Engineer: The target is a cupin domain-containing protein from unclassified Clostridioides: MVEQIFKLSVPNNERIVKKVISHEDFSYLQIVLNKGDKLAKYLSNANTYITVVRGTLSICLGKQEIHQYNAGILLKIPINTKIDVKNLHDDVLELIVIKVPVS

The starting antibody Fv, numbered sequentially along each chain, is: VH: QVQLVQSEAEVKKPGSSVKVSCKASGGIFELYLISWVRQAPGQGLEWMGGILPLFDSINYAQKFQGRVTITADKSTSTAYMELSSLRSEDTAVYYCARPRGGIRGGSEEDMDYWGQGTLVTVSS VL: DIQMTQSPSSLSASVGDRVTITCRASQSIRSDLNWYQQKPGKAPKLLIYAASSLESGVPSRFSGSGSGTDFTLTISSLQPEDFATYYCQQDFGYPYTFGQGTKVEIK

In silico complex, binder last:
Amino acid sequence: MVEQIFKLSVPNNERIVKKVISHEDFSYLQIVLNKGDKLAKYLSNANTYITVVRGTLSICLGKQEIHQYNAGILLKIPINTKIDVKNLHDDVLELIVIKVPVS
Amino acid sequence: QVQLVQSEAEVKKPGSSVKVSCKASGGIFELYLISWVRQAPGQGLEWMGGILPLFDSINYAQKFQGRVTITADKSTSTAYMELSSLRSEDTAVYYCARPRGGIRGGSEEDMDYWGQGTLVTVSS
Amino acid sequence: DIQMTQSPSSLSASVGDRVTITCRASQSIRSDLNWYQQKPGKAPKLLIYAASSLESGVPSRFSGSGSGTDFTLTISSLQPEDFATYYCQQDFGYPYTFGQGTKVEIK
């Protein structure tokens, strides 16, 4: 077949961290967080695209105050940005995270 | 139960390198910042750097930039700190630490779990 | 880098005394300040996180206060097991940094 097929996990109240595509030029991750879950803070080392697939993303970027984004929002985050991701809401938060190196 | 178990004490010569391991159990290893903190005899605590294994996101304190390499092996849930070009003043106990996890207020990157410490002695 | 300055560097106190240790940040760190206790030969132990929140299993005689740049750890009635060195540490921004420590000794 000419296409390559990758399968996402189905959210089921379990936390999910899946590297769907892991490549030196591009990565594609599925992340599912329950209420009260977070990622550790980190400094982006690539252009980072975060799609909110479901739920509400609570995020601090750089020195900004926390902002919330509902499903259907795509964030582009430049390299060297501090990223702090949380789920402060009852509904499950599902994210697709794409990382594209700058060069 | 969260545990951080470090490698055994080492005696090293000046100019060499040391690699200290920190095996974590409990929780999902990839999701937590693993920090490295050292303490020279009779001195205070000094944060060297940390790694978020999920993204291989690494931050070093400027003092150690260029001499320290922090890595993680997700398949063994083990973090590593390698310090090169050792000097006598690098004699210290080296700790790994991680936060409790979850949303608790503040930044949530406190160091609630600590390894037992690894003594590195640098002498000729 | 955010500098953390503790005061005093050491103090002597008797059992039952009220002990106050201060920590000042070189810039606002909001409430992203942790306090640790360390006894000789042991790893540090987290006492207070988020400036004022008591970690599970830590006695209620320990309390933390402050925000912005000025923070305080208070031991309301010093006990024999509290003779140790205390460190503040900010987790507001990389690199994370510790104060230089405060040694609490028996009189």

Analyst: Every structure here, and every gain, loss or lack of change, is computed rather than measured.

Engineer: What does H:G106S + L:S53K do, with H: and L: marking the antibody's heavy and light chains and target residues left unprefixed?

Analyst: H:Gly106 in CDR-H3 only grazes Lys86, and L:Ser53 in CDR-L2 has no stable contact. The pair is predicted to impair binding. H:Ser106 brushes Gly36 and Lys38, L:Lys53 stays unengaged, and nearby H:Ile103 loses its backbone hydrogen bond to Gly36. The loop may need glycine's flexibility, though neither substitution is isolated.

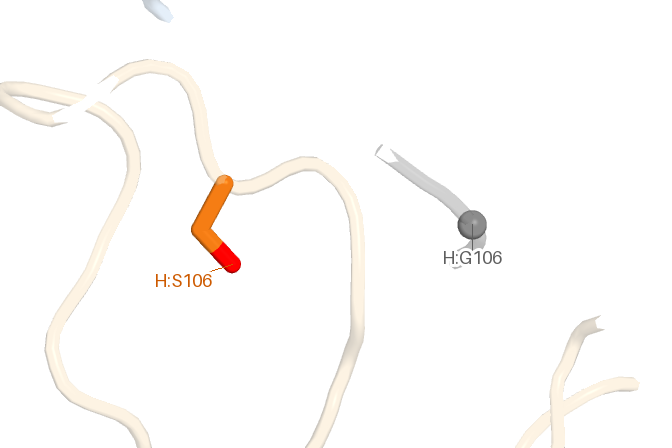
H:G106S, with no target residue near enough to draw; close-ups show old side chains gray, new ones orange and target residues blue. Throughout, dashed lines are the polar contacts of just the one model drawn; the text counts only contacts that most of the models share.

Engineer: And L:Y94F, in CDR-L3?

Analyst: The tyrosine hydrogen-bonds to the Lys41 backbone. Predicted binding is stronger, and this mutant becomes the parent. Phenylalanine lies against Lys41, Tyr42 and Leu43, while L:Asp91 gains a backbone hydrogen bond with Lys41. Shedding the hydroxyl probably lets the ring settle against nonpolar surface.

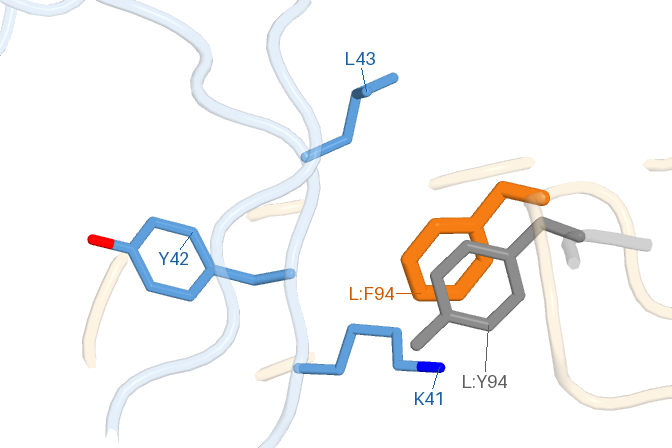
L:Y94F beside Lys41, Tyr42 and Leu43.

Engineer: What about H:G101R, in CDR-H3?

Analyst: The glycine has no lasting contact. Replacing it is computed to be unfavorable. Arginine finds no partner either, and H:Ile103 shifts from Gly36, Lys86 and Leu88 toward Arg15 and Leu39, suggesting that the added bulk displaces the loop.

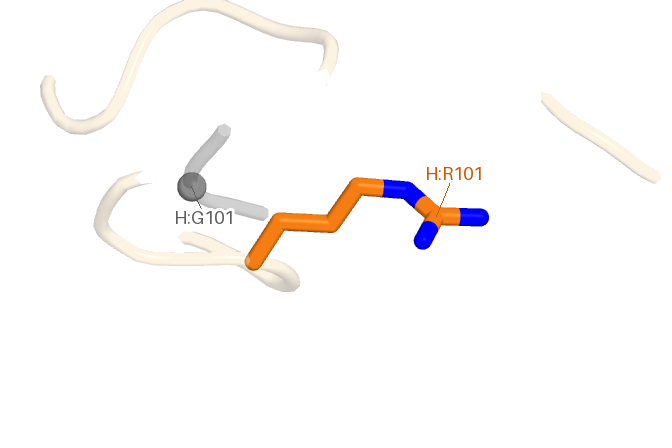
H:G101R, with no target residue within drawing range.

Engineer: How does L:G93Y fare?

Analyst: This CDR-L3 glycine also lacks a steady partner. Tyrosine is expected to enhance affinity and is kept. It reaches Gly62, Lys63 and Lys82, while L:Gln27 gains a hydrogen bond to Lys63 and L:Arg30 meets Glu65. The ring apparently extends the interface over unused surface.

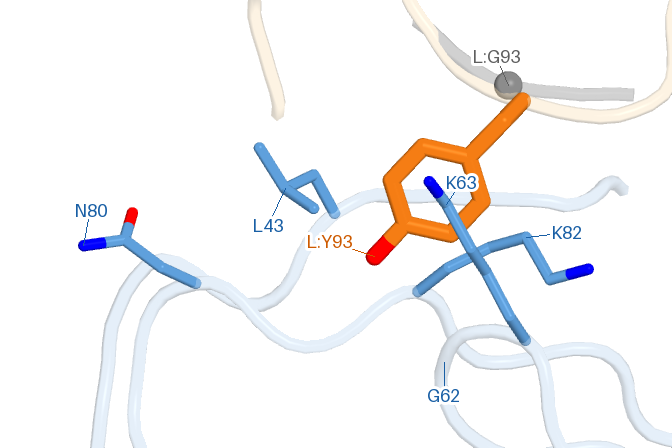
L:G93Y with Gly62, Lys63 and Lys82.

Engineer: What happens with H:I103L + H:M111K, both in CDR-H3?

Analyst: H:Ile103 touches Gly36, Asp37, Lys38, Lys86 and Leu88; H:Met111 has no stable contact. The result is a predicted gain, and both carry forward. Leucine touches just Lys38 and Lys86, and the lysine stays unengaged. Salt bridges form from H:Glu30 to Lys19 and L:Asp91 to Lys41, while H:Glu108 loses its bridge to Lys86. That exchange may help, but neither substitution can take sole credit.

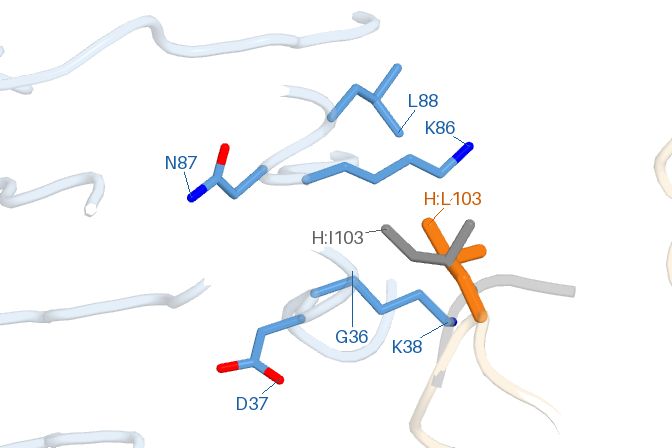
H:I103L near Gly36, Lys38, Lys86 and Leu88.

Engineer: And H:L52K, in CDR-H2?

Analyst: The leucine rests against Ala40 and Tyr42. Predicted binding is far weaker. Lysine keeps both contacts and hydrogen-bonds to the Ala40 backbone, but H:Phe55 loses Leu29. One hydrogen bond probably cannot repay burying a charge in a hydrophobic patch.

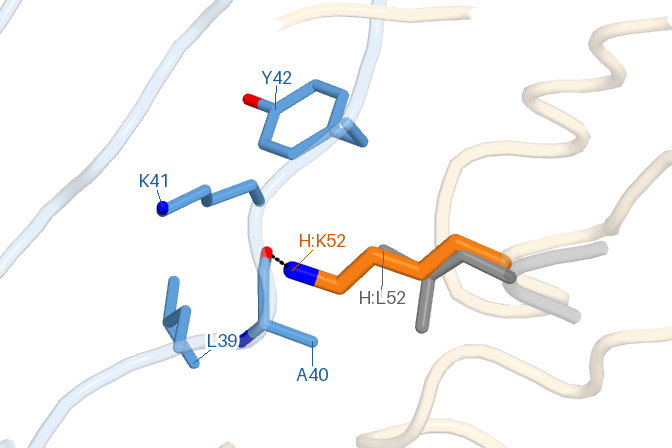
H:L52K beside Ala40 and Tyr42.

Engineer: What does H:S57I do in the same loop?

Analyst: Serine touches Tyr42 and hydrogen-bonds to the Leu43 backbone. Isoleucine is expected to reduce affinity. It contacts Tyr42 and Asn45 but lacks that bond, and H:Phe55 and H:Asp56 lose their backbone bonds to Asn45. A branched side chain may crowd the loop.

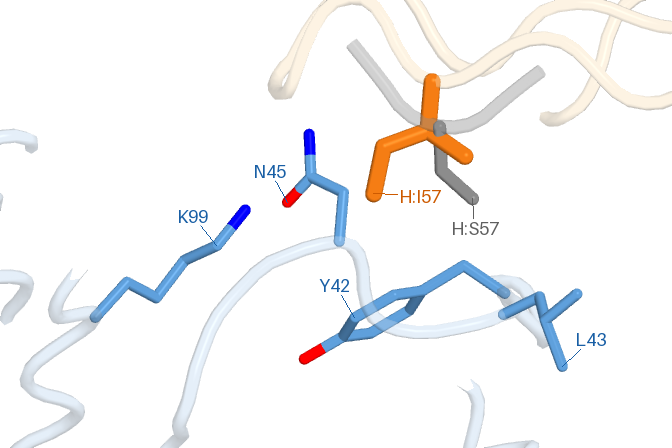
H:S57I with Tyr42, Leu43 and Asn45.

Engineer: How does H:G101R behave on the current parent?

Analyst: Here the glycine skims Arg15 and Lys38. Predicted binding is essentially unchanged, so the parent stays. Arginine now forms a salt bridge with Asp37, bonds to the Lys38 backbone and touches Leu39, but repulsion from Arg15 may cancel the benefit.

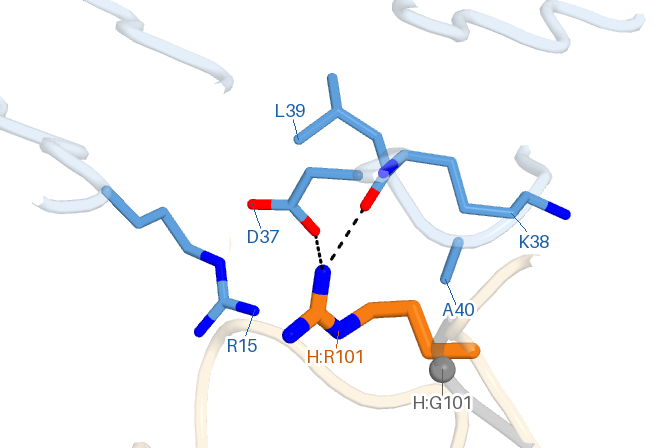
H:G101R among Arg15, Asp37, Lys38 and Leu39.

Engineer: And H:S57G + L:F94Y?

Analyst: H:Ser57 holds Tyr42 and the Leu43 backbone, while L:Phe94 meets Lys41 and Tyr42. This is a large predicted loss. The complex cannot be modelled reliably, so the new contacts are unknown. Removing the serine's hydrogen bond and restoring the tyrosine could both contribute.

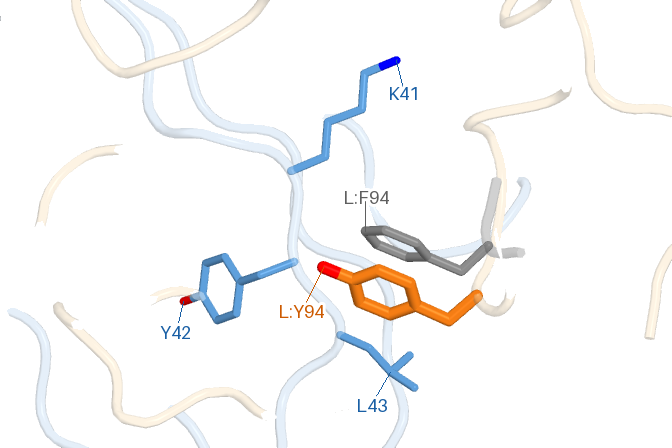
L:F94Y with Lys41, Tyr42 and Leu43.

Engineer: What about H:L31D, in CDR-H1?

Analyst: The leucine leans on Val17. The substitution is computed to be neutral and is not kept. Aspartate forms a salt bridge with Arg15, apparently an even trade for the hydrophobic contact.

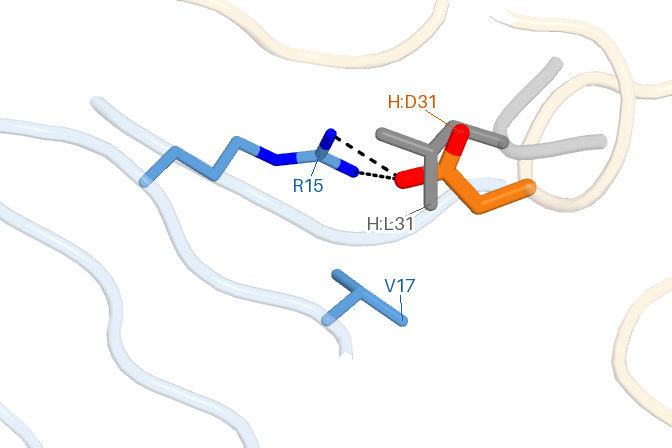
H:L31D near Arg15 and Val17.

Engineer: And the combination H:L31D + H:G101R?

Analyst: H:Leu31 touches Val17, and H:Gly101 grazes Arg15 and Lys38. Together the substitutions are predicted to improve binding, giving a new parent. H:Asp31 pairs with Arg15, while H:Arg101 lies against Arg15, Lys38 and Ala40. Each alone is neutral in this background, so the aspartate plausibly offsets Arg15's charge enough for the arginine to fit alongside.

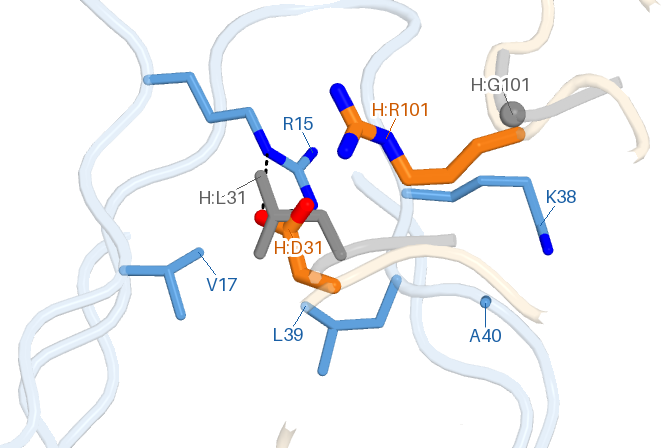
H:L31D + H:G101R with Arg15, Val17, Lys38 and Ala40.

Engineer: What comes of H:F55W + H:D56N, in CDR-H2?

Analyst: H:Phe55 sits against Leu29, Tyr42 and Lys99, with backbone hydrogen bonds to Asn45 and Lys99; H:Asp56 also bonds to Asn45. The mutant is computed to be unfavorable. Most contacts persist, but the bond to Lys99 disappears. Tryptophan's bulk or the lost negative charge could be responsible.

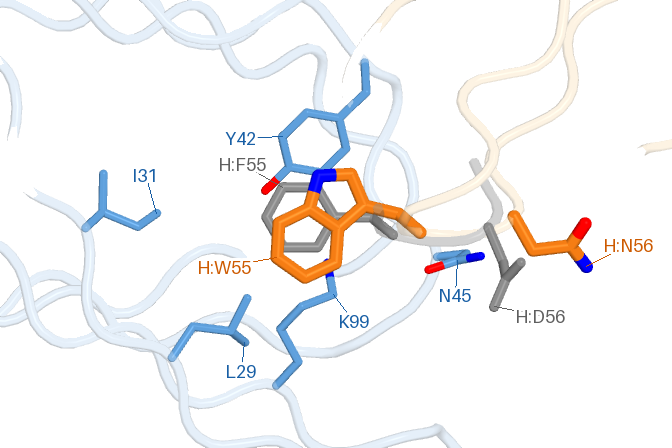
H:F55W + H:D56N with Leu29, Tyr42, Asn45 and Lys99.

Engineer: And L:D32E, in CDR-L1?

Analyst: Aspartate makes a salt bridge with Lys41 while lying near the like-charged Asp84. Predicted affinity holds level, and the parent stays. Glutamate has the same attraction and repulsion, so the extra length seems unimportant.

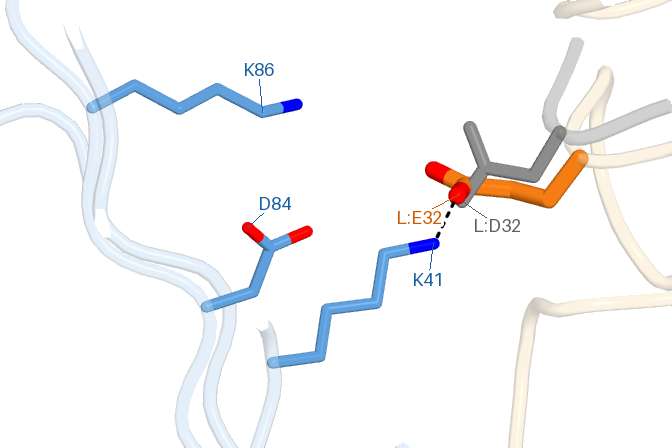
L:D32E near Lys41 and Asp84.

Engineer: How does H:S57L fare?

Analyst: The serine contacts Tyr42 and bonds to the Leu43 backbone. Leucine is predicted to impair binding severely. It touches Tyr42, Ser44 and Asn45 but cannot make that bond, and H:Phe55 loses its bond to Asn45. Added nonpolar contact seems a poor replacement for a close polar fit.

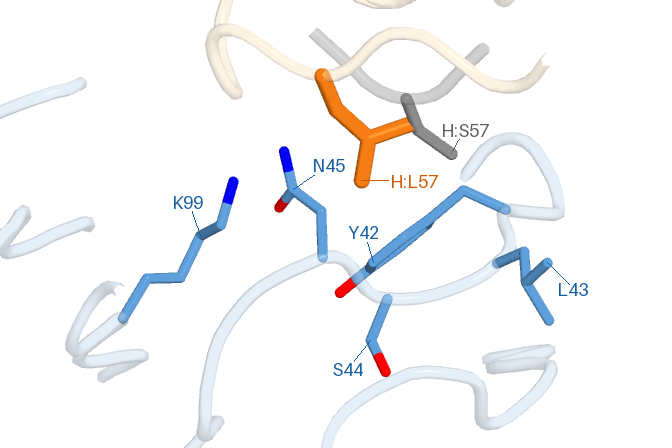
H:S57L with Tyr42, Leu43, Ser44 and Asn45.

Engineer: What about H:S57H?

Analyst: It replaces the same serine beside Tyr42 and Leu43. Predicted binding is weaker. Histidine touches both and preserves the hydrogen bond, yet H:Asn59 loses contact with Leu43. Small size therefore appears to matter along with hydrogen bonding.

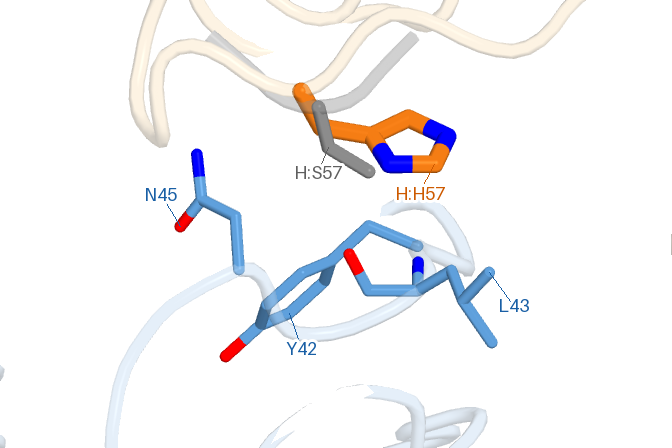
H:S57H beside Tyr42 and Leu43.

Engineer: And H:R101V + L:Y93Q?

Analyst: H:Arg101 contacts Arg15, Lys38 and Ala40, and L:Tyr93 covers Gly62, Lys63 and Lys82. The pair is expected to reduce affinity sharply. Valine touches Lys38, Leu39 and Ala40, but glutamine merely brushes Lys82, and L:Gln27 and L:Phe92 let go of Lys63. Losing that light-chain patch is a likely cause, though valine may share the blame.

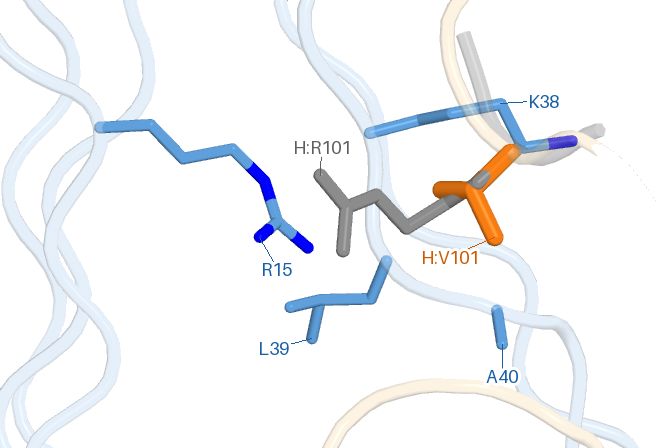
H:R101V among Arg15, Lys38, Leu39 and Ala40.

Engineer: What does L:F94W do?

Analyst: Phenylalanine nestles against Lys41, Tyr42 and Lys82. Tryptophan brings a large predicted loss. It retains those partners and adds Leu43, so the contacts do not explain the result; the larger ring may fit with strain.

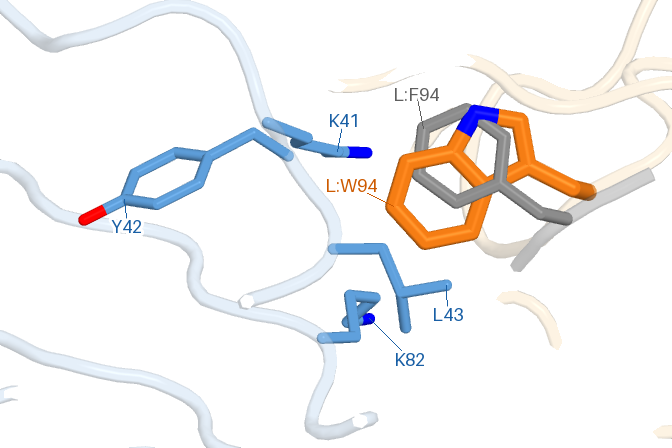
L:F94W with Lys41, Tyr42, Leu43 and Lys82.

Engineer: Which design is best overall?

Analyst: It carries H:L31D + H:G101R + H:I103L + H:M111K + L:G93Y + L:Y94F, with a confidently modelled interface and far stronger predicted binding than the start: VH: QVQLVQSEAEVKKPGSSVKVSCKASGGIFEDYLISWVRQAPGQGLEWMGGILPLFDSINYAQKFQGRVTITADKSTSTAYMELSSLRSEDTAVYYCARPRRGLRGGSEEDKDYWGQGTLVTVSS VL: DIQMTQSPSSLSASVGDRVTITCRASQSIRSDLNWYQQKPGKAPKLLIYAASSLESGVPSRFSGSGSGTDFTLTISSLQPEDFATYYCQQDFYFPYTFGQGTKVEIK

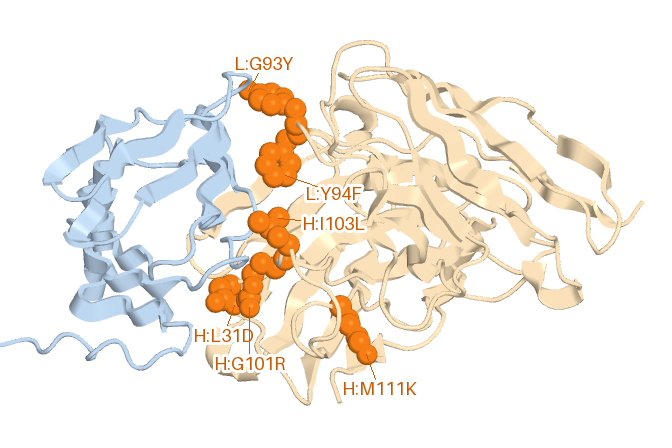
The final complex, with the target pale blue, the binder pale orange and substituted side chains as orange spheres.

Engineer: What does this target want from a binder?

Analyst: The predictions favor a hydrophobic core around Tyr42, supplied by H:Leu52, H:Phe55 and L:Phe94, with H:Leu54 covering Val17 and Leu29. Beside it they favor a small hydrogen-bonding serine at H:57, and an aromatic ring at L:93 to reach Lys63 and Lys82. H:Leu103 covers Lys38 and Lys86.

Acidic residues meet the surrounding positive charges: H:Glu30 at Lys19, L:Asp91 and either acid at L:32 at Lys41, and H:Asp31 at Arg15, which is favored when accompanied by H:Arg101.

The predictions argue against lysine at H:52, larger side chains at H:57, and tyrosine or tryptophan at L:94, even where the replacement touches more of the target.